# Shaping a minibinder against the repressor AllR

An arginine, long and positively charged, stood directly beside a leucine on one helix of AllR, a helix-turn-helix transcriptional repressor from Pseudomonadota. The pair typified the site considered here, a mostly helical surface on which charged and polar side chains lay among hydrophobic ones.

Target sequence: MHLERVTNILEFVSQRDVANVAEICASLNLPKPTVYRLVHNLVSVGLLEPAARGSFRIGARLKQMTQIDQSDQALRDLIAPTLKESAIEHGCAFFLSRLRGRAVEIIHVETPNSGVSYLHPGLGKRPLHACSCAKVIAAFSPELLKPEDMEGRLRAYTEYTLTRVEDLHQELATIRDRGFAECVEELERGICSVAAPLAASGPGAAMSVGATGSLRLFTPAFREMLGHQITAIAAEIASRLDWGEAATSTTAQVS

Starting minibinder, 86 residues: MLRHLLRQRMAIVILTYANEDDPDLVDLLLIYYDPQGRLQFETETISVDEFVDLVEIYNIRYFVVDDPEYPFILAWVDPDADDDNN

A model of the two together, with the target as the first chain:
Amino acid sequence: MHLERVTNILEFVSQRDVANVAEICASLNLPKPTVYRLVHNLVSVGLLEPAARGSFRIGARLKQMTQIDQSDQALRDLIAPTLKESAIEHGCAFFLSRLRGRAVEIIHVETPNSGVSYLHPGLGKRPLHACSCAKVIAAFSPELLKPEDMEGRLRAYTEYTLTRVEDLHQELATIRDRGFAECVEELERGICSVAAPLAASGPGAAMSVGATGSLRLFTPAFREMLGHQITAIAAEIASRLDWGEAATSTTAQVS
Amino acid sequence: MLRHLLRQRMAIVILTYANEDDPDLVDLLLIYYDPQGRLQFETETISVDEFVDLVEIYNIRYFVVDDPEYPFILAWVDPDADDDNN
Repeated sequence: MHLERVTNILEFVSQRDVANVAEICASLNLPKPTVYRLVHNLVSVGLLEPAARGSFRIGARLKQMTQIDQSDQALRDLIAPTLKESAIEHGCAFFLSRLRGRAVEIIHVETPNSGVSYLHPGLGKRPLHACSCAKVIAAFSPELLKPEDMEGRLRAYTEYTLTRVEDLHQELATIRDRGFAECVEELERGICSVAAPLAASGPGAAMSVGATGSLRLFTPAFREMLGHQITAIAAEIASRLDWGEAATSTTAQVS
Repeated sequence: MLRHLLRQRMAIVILTYANEDDPDLVDLLLIYYDPQGRLQFETETISVDEFVDLVEIYNIRYFVVDDPEYPFILAWVDPDADDDNN
């Protein structure tokens, strides 16, 4: 009962961008004293914050604690249909990642339809050495990210985690030969992922697209097939993003 | 739900309330952004023992809110504490 009221208030405010107490009371059929008290509690912990004219919005502390980067929304909207179609086809979560400074973040995830078991990788930062999304950027864009940038951060998450810079260099060479990266139980036992670089150059060189799932689904044969499919998906996404502008320079050279 | 989101290294905000009917249970409100950047609100009831285990396993941060009628715990997950930069 109490949790339901808190949930409904947060949902209502989130959906309307801003809401005042009268609107909350009317929509949720709650007494004003109840709403004032609940809103006060939510403001006190930063889940709501005051806005103009006695209204409230979702608080900045909530946004900070979830670490969402709102500037990426147009990019996520553009790619979501392609990633969703792929997630449905292959029965696992698909993601888009971006290198920002010295960190790689998953910035978008699509999942299969309901009734399919899957693993959701979550949004946000990933360990550079233990995730396919970062290893693949390092493999194909070494000027942007290399194993030496990870030194001092090579925590062992499992017995399969690569914890030495020289081992990472060997892994990147394998990735370059294969054309895509794998993470096989390196961050968490029983979990695998596959990723490809979004593009060879431009903004896409700092991005990767991939998929993740259970070890049971991600057999060696499945990862091999999926790696080649993700490479093709990356090419399709890259053609829709910033590389329409590359059409103004159709004389691009193979480097 | 919570365990699944934690395994996915989601950034999650959790409101935790004592279950009104069973002191061995806690009621959770899970708050996170979905792949489309939309704020999602999910509820779940789990055992106190499971919640305590997850707090320890995933180093979940929390703050106790001392409300006279409905005390609760505001908790959140920092999936990359070693890279906790602003």

All structures and changes in binding were predicted by computer, and none was measured at the bench. Each candidate was made from the working design, meaning the best sequence so far, and was compared with it.

## The third strand, the first helix and a loop

The predicted outcome of the binder mutation F41K was a loss of binding. It replaced an aromatic ring on the third strand with a flexible, positively charged chain. Neither the starting design nor this candidate could be placed reliably on AllR, so no contact accounted for the difference. F41 was retained.

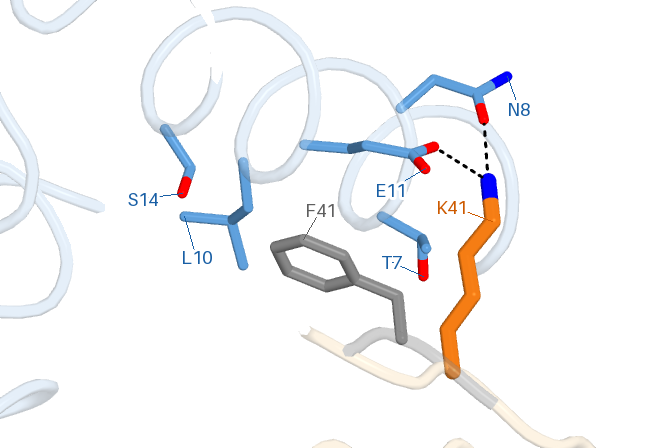
F41K is shown near target T7, L10, E11 and S14, with the old side chain in gray, the new one in orange and the target's residues in blue. Only one of the repeated predictions is pictured each time, with dashes for its possible hydrogen bonds; the text follows the consensus of the predictions, so the two can differ.

Two mutations, H4R and R7Q, were made in the binder's first helix, and modelled binding stayed about the same. In effect they moved a positive charge by one helical turn. The binder still lacked a well-defined position on the target, and the pair was not kept.

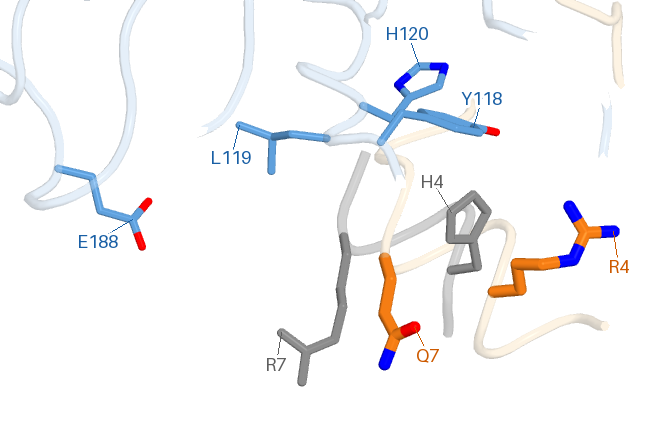
H4R and R7Q are shown with target Y118, L119, H120 and E188.

For the candidate carrying D67I and Y70M, predicted affinity stayed roughly level with that of the working design. A binder loop gave up a carboxylate and a phenol for two hydrophobic side chains, but the greasier loop brought no dependable docking arrangement. The starting sequence remained the working design.

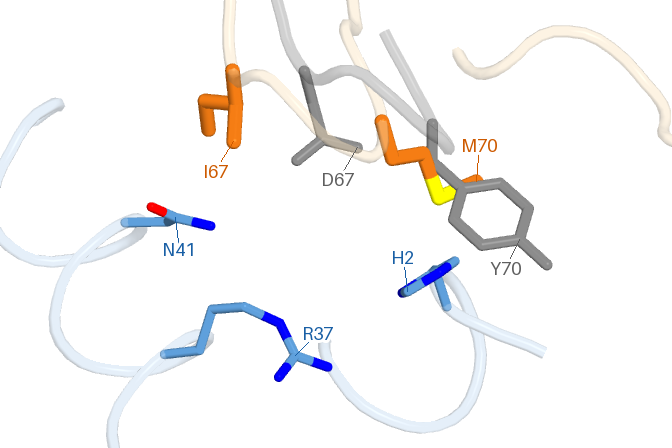
D67I and Y70M are shown with target H2, R37 and N41.

Given F41W, binding was expected to diminish. Tryptophan preserved the aromatic character of this third-strand position while enlarging the ring system. With the complex uncertain both before and after, the cause could not be traced, and phenylalanine again stayed.

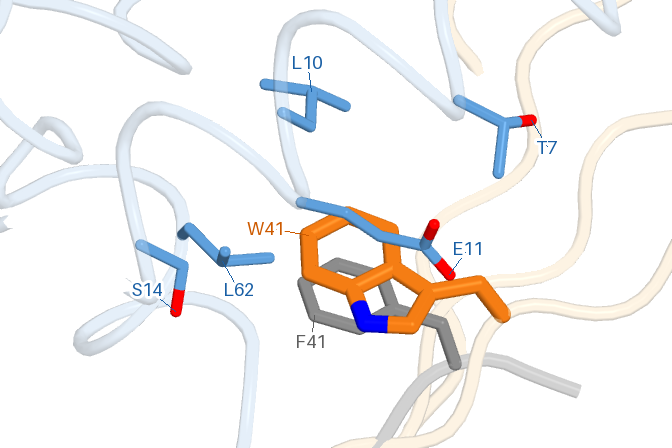
F41W is shown with target T7, L10, E11, S14 and L62.

## The face of the sheet

The computed outcome of Y33A, on the binder's second strand, was a large improvement in engagement of the target. With tyrosine there, the binder had no settled placement. With alanine it took up a definite one, in which A33 rested against I68 in a target loop.

A reasonable inference was that the bulky tyrosine had held the surfaces apart, whereas a methyl group let them meet and still offered the isoleucine a nonpolar partner. Removing atoms can help an interface when one side chain obstructs many others. This candidate became the working design.

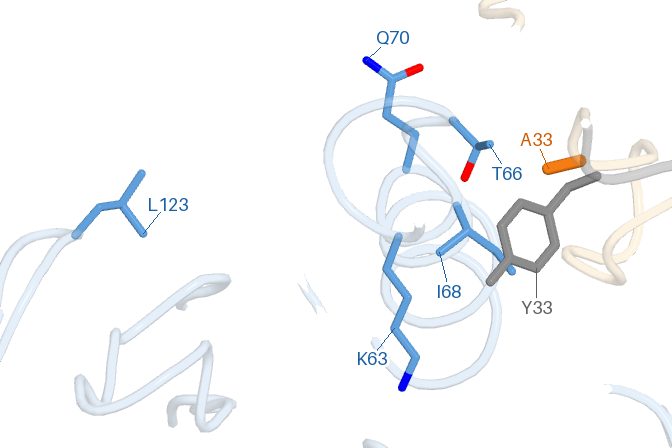
Y33A is shown with target K63, T66, I68 and Q70.

The mutation F41L was then made in this new background, and predicted binding declined. The binder's F41 had lain across L10, E11 and S14 of a target helix. Leucine touched T7, L10 and E11 but no longer reached S14, which suggested that a flat ring covered this stretch better than a shorter, branched chain.

Lysine and tryptophan had also fared worse here, although before the binder had a clear placement. Neither hydrophobicity nor aromaticity alone therefore seemed sufficient, and the particular size and shape of phenylalanine probably mattered. F41 was kept.

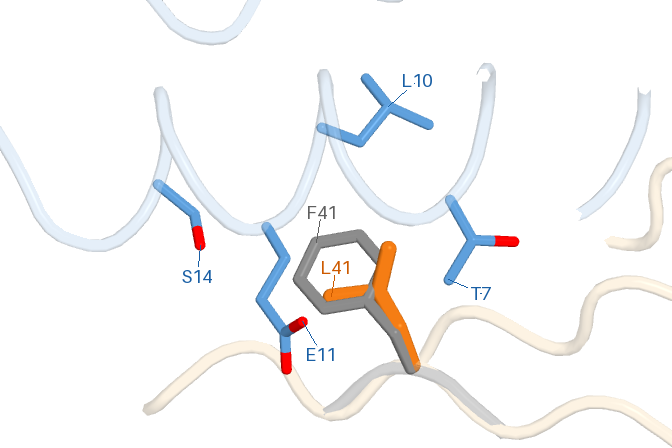
F41L is shown with target T7, L10, E11 and S14.

## The fifth strand and its surroundings

For the F72Y candidate, modelled affinity rose relative to the working design. On the binder's fifth strand, F72 had leaned on target V45. Tyrosine instead lay against target N41 and formed a hydrogen bond with it. Meanwhile binder L74 picked up the contact with V45, and binder L29 lost its contact with target L3.

The added hydroxyl appeared to suit the polar asparagine, while the valine still had a hydrophobic partner. F72Y joined Y33A in the working design.

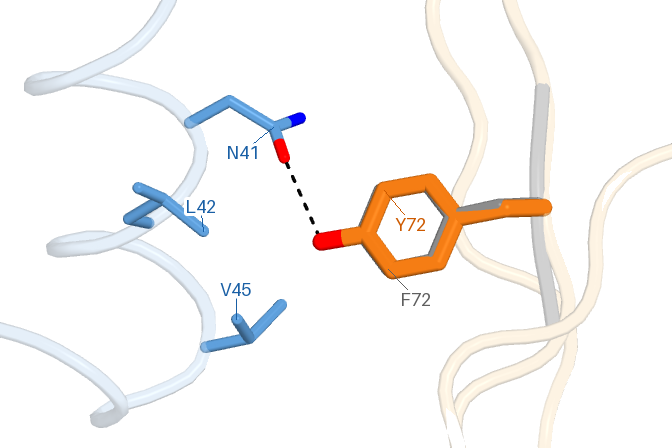
F72Y is shown with target N41, L42 and V45.

With Y70F and D80M together, weaker binding was predicted. The binder's loop residue Y70 had rested on target H2, whereas F70 lay against target N41 and V45. In the binder's third helix, D80 had only grazed target Q67, and M80 found no lasting partner.

The binder also shifted on the target, and its L74 lost contact with V45. The more hydrophobic F70 may have competed for a patch that was already served, but neither mutation was tested alone, so the blame could not be assigned. Both were dropped.

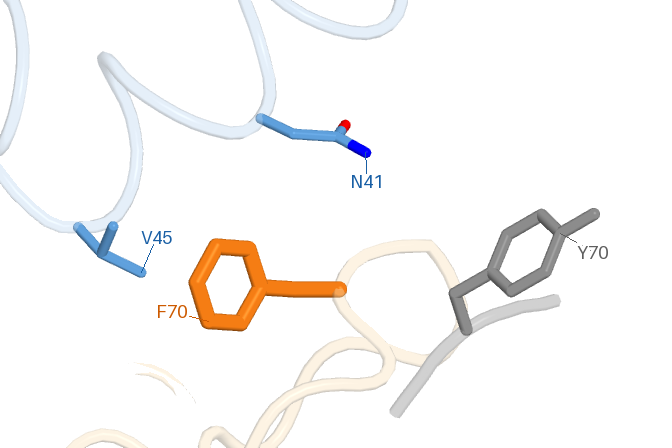
Y70F is shown with target N41 and V45.

## The first and fourth strands

The outcome of Y17F, on the binder's first strand, was a loss in predicted binding. Both tyrosine and phenylalanine sat against target H2 and L3, yet the binder as a whole moved. Its L39 gained a contact with target L62, while its F63 parted from target R61.

The hydroxyl may have helped to set the binder's orientation, although the unchanged local contacts did not show how. Y17 stayed in the working design.

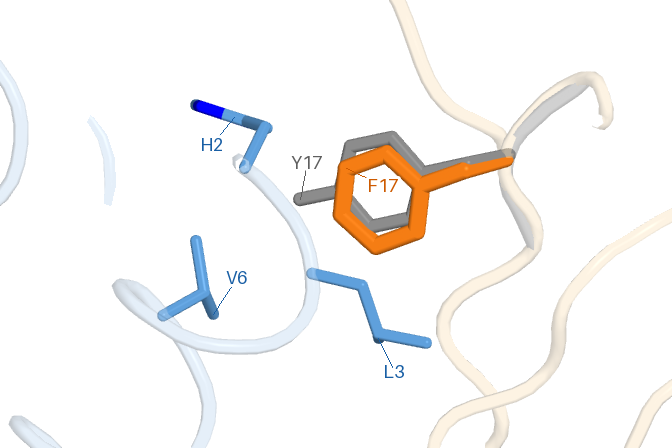
Y17F is shown with target H2, L3 and V6.

The binder next received F63E on its fourth strand and V77Y on its fifth, and computed binding improved. F63 had lain against target R61, the arginine beside L62, and E63 now formed a salt bridge with it. Position 77 merely brushed target M65, whether it held valine or tyrosine.

Pairing a carboxylate with the arginine's positive guanidinium group was the likelier source of the gain, though no candidate separated the two mutations. Both were carried forward, alongside Y33A and F72Y.

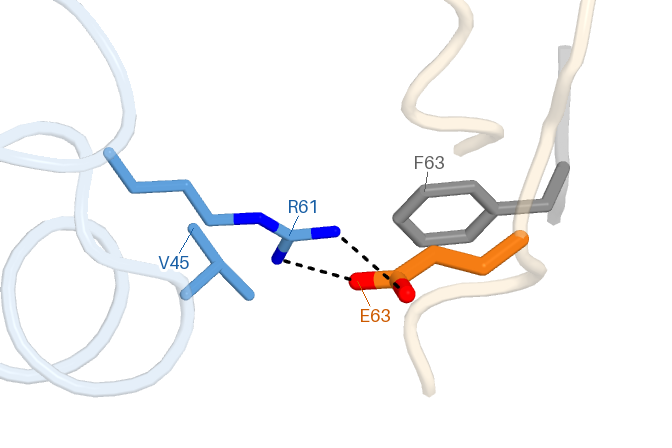
F63E is shown with target V45 and R61.

## The margins of the interface

For the L28P candidate, predicted affinity fell below that of the working design. L28, on the binder's second strand, had made only glancing contact with target L3, and proline made none that persisted. So small a contact seemed unlikely to be the whole explanation. Proline lacks a backbone amide hydrogen and fits poorly within most strands, so it may have disturbed the sheet. The mutation was set aside.

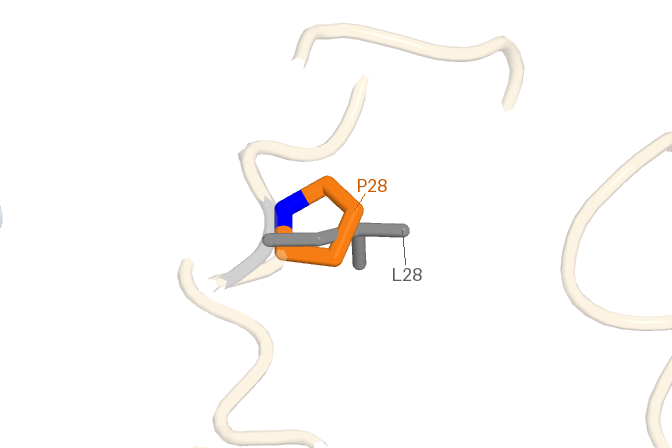
L28P is shown on the binder, with no target residue near enough to be drawn.

Given D80S, binding was expected to be essentially unaltered. The aspartate in the binder's third helix had skimmed target Q67 and Q70, and serine skimmed Q67 alone. The negative charge at this peripheral position apparently contributed little. With nothing gained, the working design kept D80.

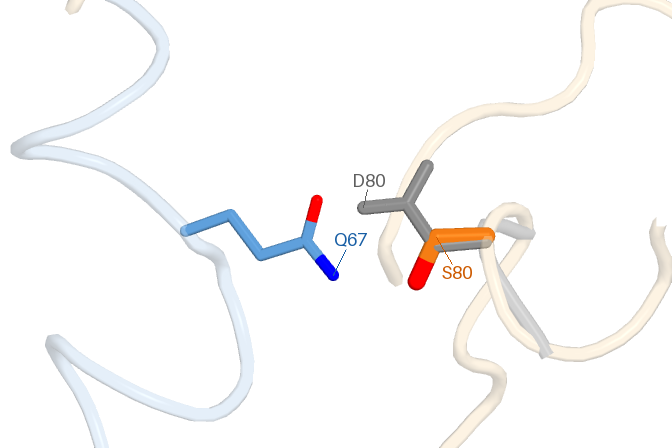
D80S is shown with target Q67.

## The hairpin of the second and third strands

The modelled outcome of D34L was a large loss of binding. The binder's D34, on the second strand, had no regular partner on the target, yet with leucine in its place the complex could no longer be predicted with any assurance.

Interface contacts did not explain this. Aspartate often stabilizes a nearby turn by hydrogen bonding to the backbone, which a leucine side chain cannot do, so D34 may have supported the hairpin that presented A33, L39 and F41. It was retained.

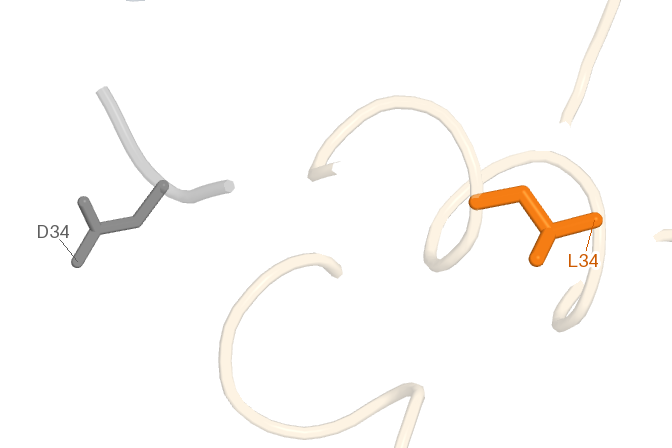
D34L is shown on the binder, with no target residue within drawing distance.

The mutation L29Q was made on the same strand, and predicted binding declined sharply. The binder's L29 had nestled against target T7. Glutamine touched both L3 and T7 of the target and formed hydrogen bonds to T7, including its backbone.

These added contacts did not make a better interface. An amide gives up its bonds to water when it is buried, and the new bonds probably failed to repay that cost and the loss of leucine's nonpolar surface. L29 stayed.

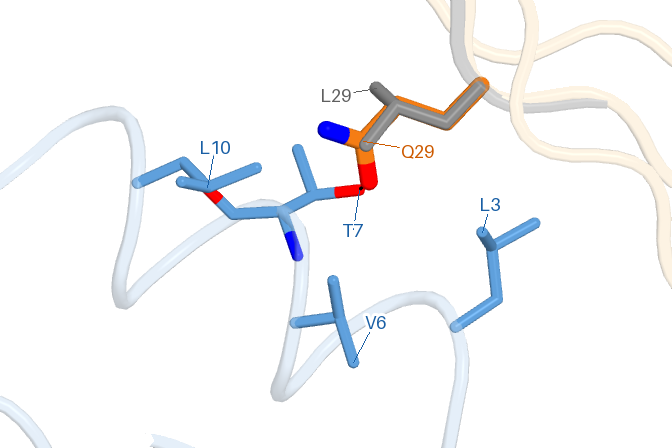
L29Q is shown with target L3, V6, T7 and L10.

For the candidate combining P35T and R38W, computed affinity fell steeply. In the working design, the loop residue P35 had lightly touched target S71, and R38 on the third strand had no consistent contact with the target. After the mutations, the binder had no reliable placement.

Losing proline may have loosened the turn, or tryptophan may have been too bulky beside the interface, but the contacts could not distinguish these possibilities. Neither mutation was kept.

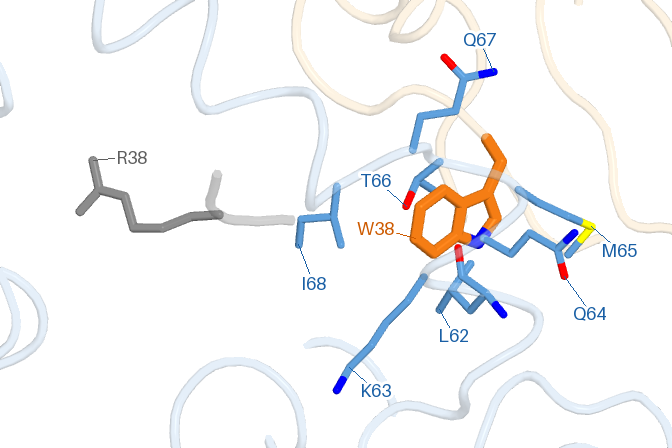
R38W is shown with the target segment from L62 to I68.

## The whole interface

The best design overall carried Y33A, F63E, F72Y and V77Y. Its predicted binding was far better than that of the starting sequence, and its modelled interface was well defined.

Final sequence: MLRHLLRQRMAIVILTYANEDDPDLVDLLLIYADPQGRLQFETETISVDEFVDLVEIYNIRYEVVDDPEYPYILAWYDPDADDDNN

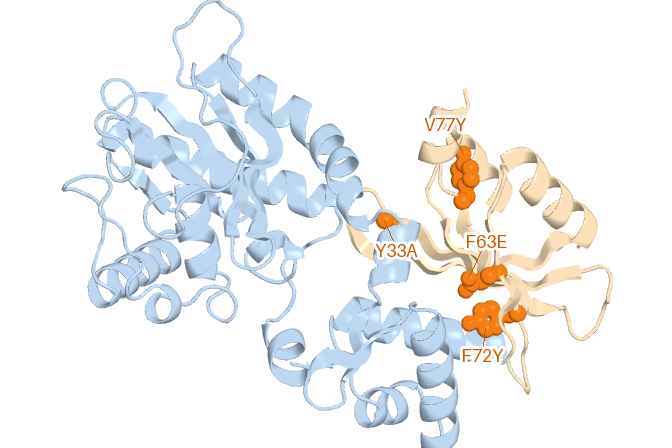
The whole final complex is shown with the target in pale blue, the binder in pale orange and the side chains that differ from the start as orange spheres.

The predictions favored a binder that laid a largely hydrophobic sheet across the helices of AllR. Binder V13, I31 and L39 gathered around target L62, while binder L15 and L74 met target L47, V65 met target V45, and W76 met target M65. Along the target's first helix, the preferred binder residues were tyrosine at 17 against H2 and L3, leucine at 29 against T7, and phenylalanine at 41 against L10, E11 and S14. The largest gain came from a small side chain, alanine, at binder position 33 facing target I68.

Around this core, the favored design matched polar groups to polar partners. Binder Y72 hydrogen bonded to target N41, and binder D78 to target Q67. Glutamates at binder positions 63 and 69 paired with target R61 and R37, respectively, although E63 was assessed only together with Y77 and E69 was never varied.

The predictions disfavored a bulky ring at binder position 33, a polar amide at 29, removal of the hydroxyl at 17 and every replacement tried at 41. They also argued against proline at 28, leucine at 34 and the combination of P35T with R38W. Those positions hardly met the target, but they probably helped to hold in place the residues that did.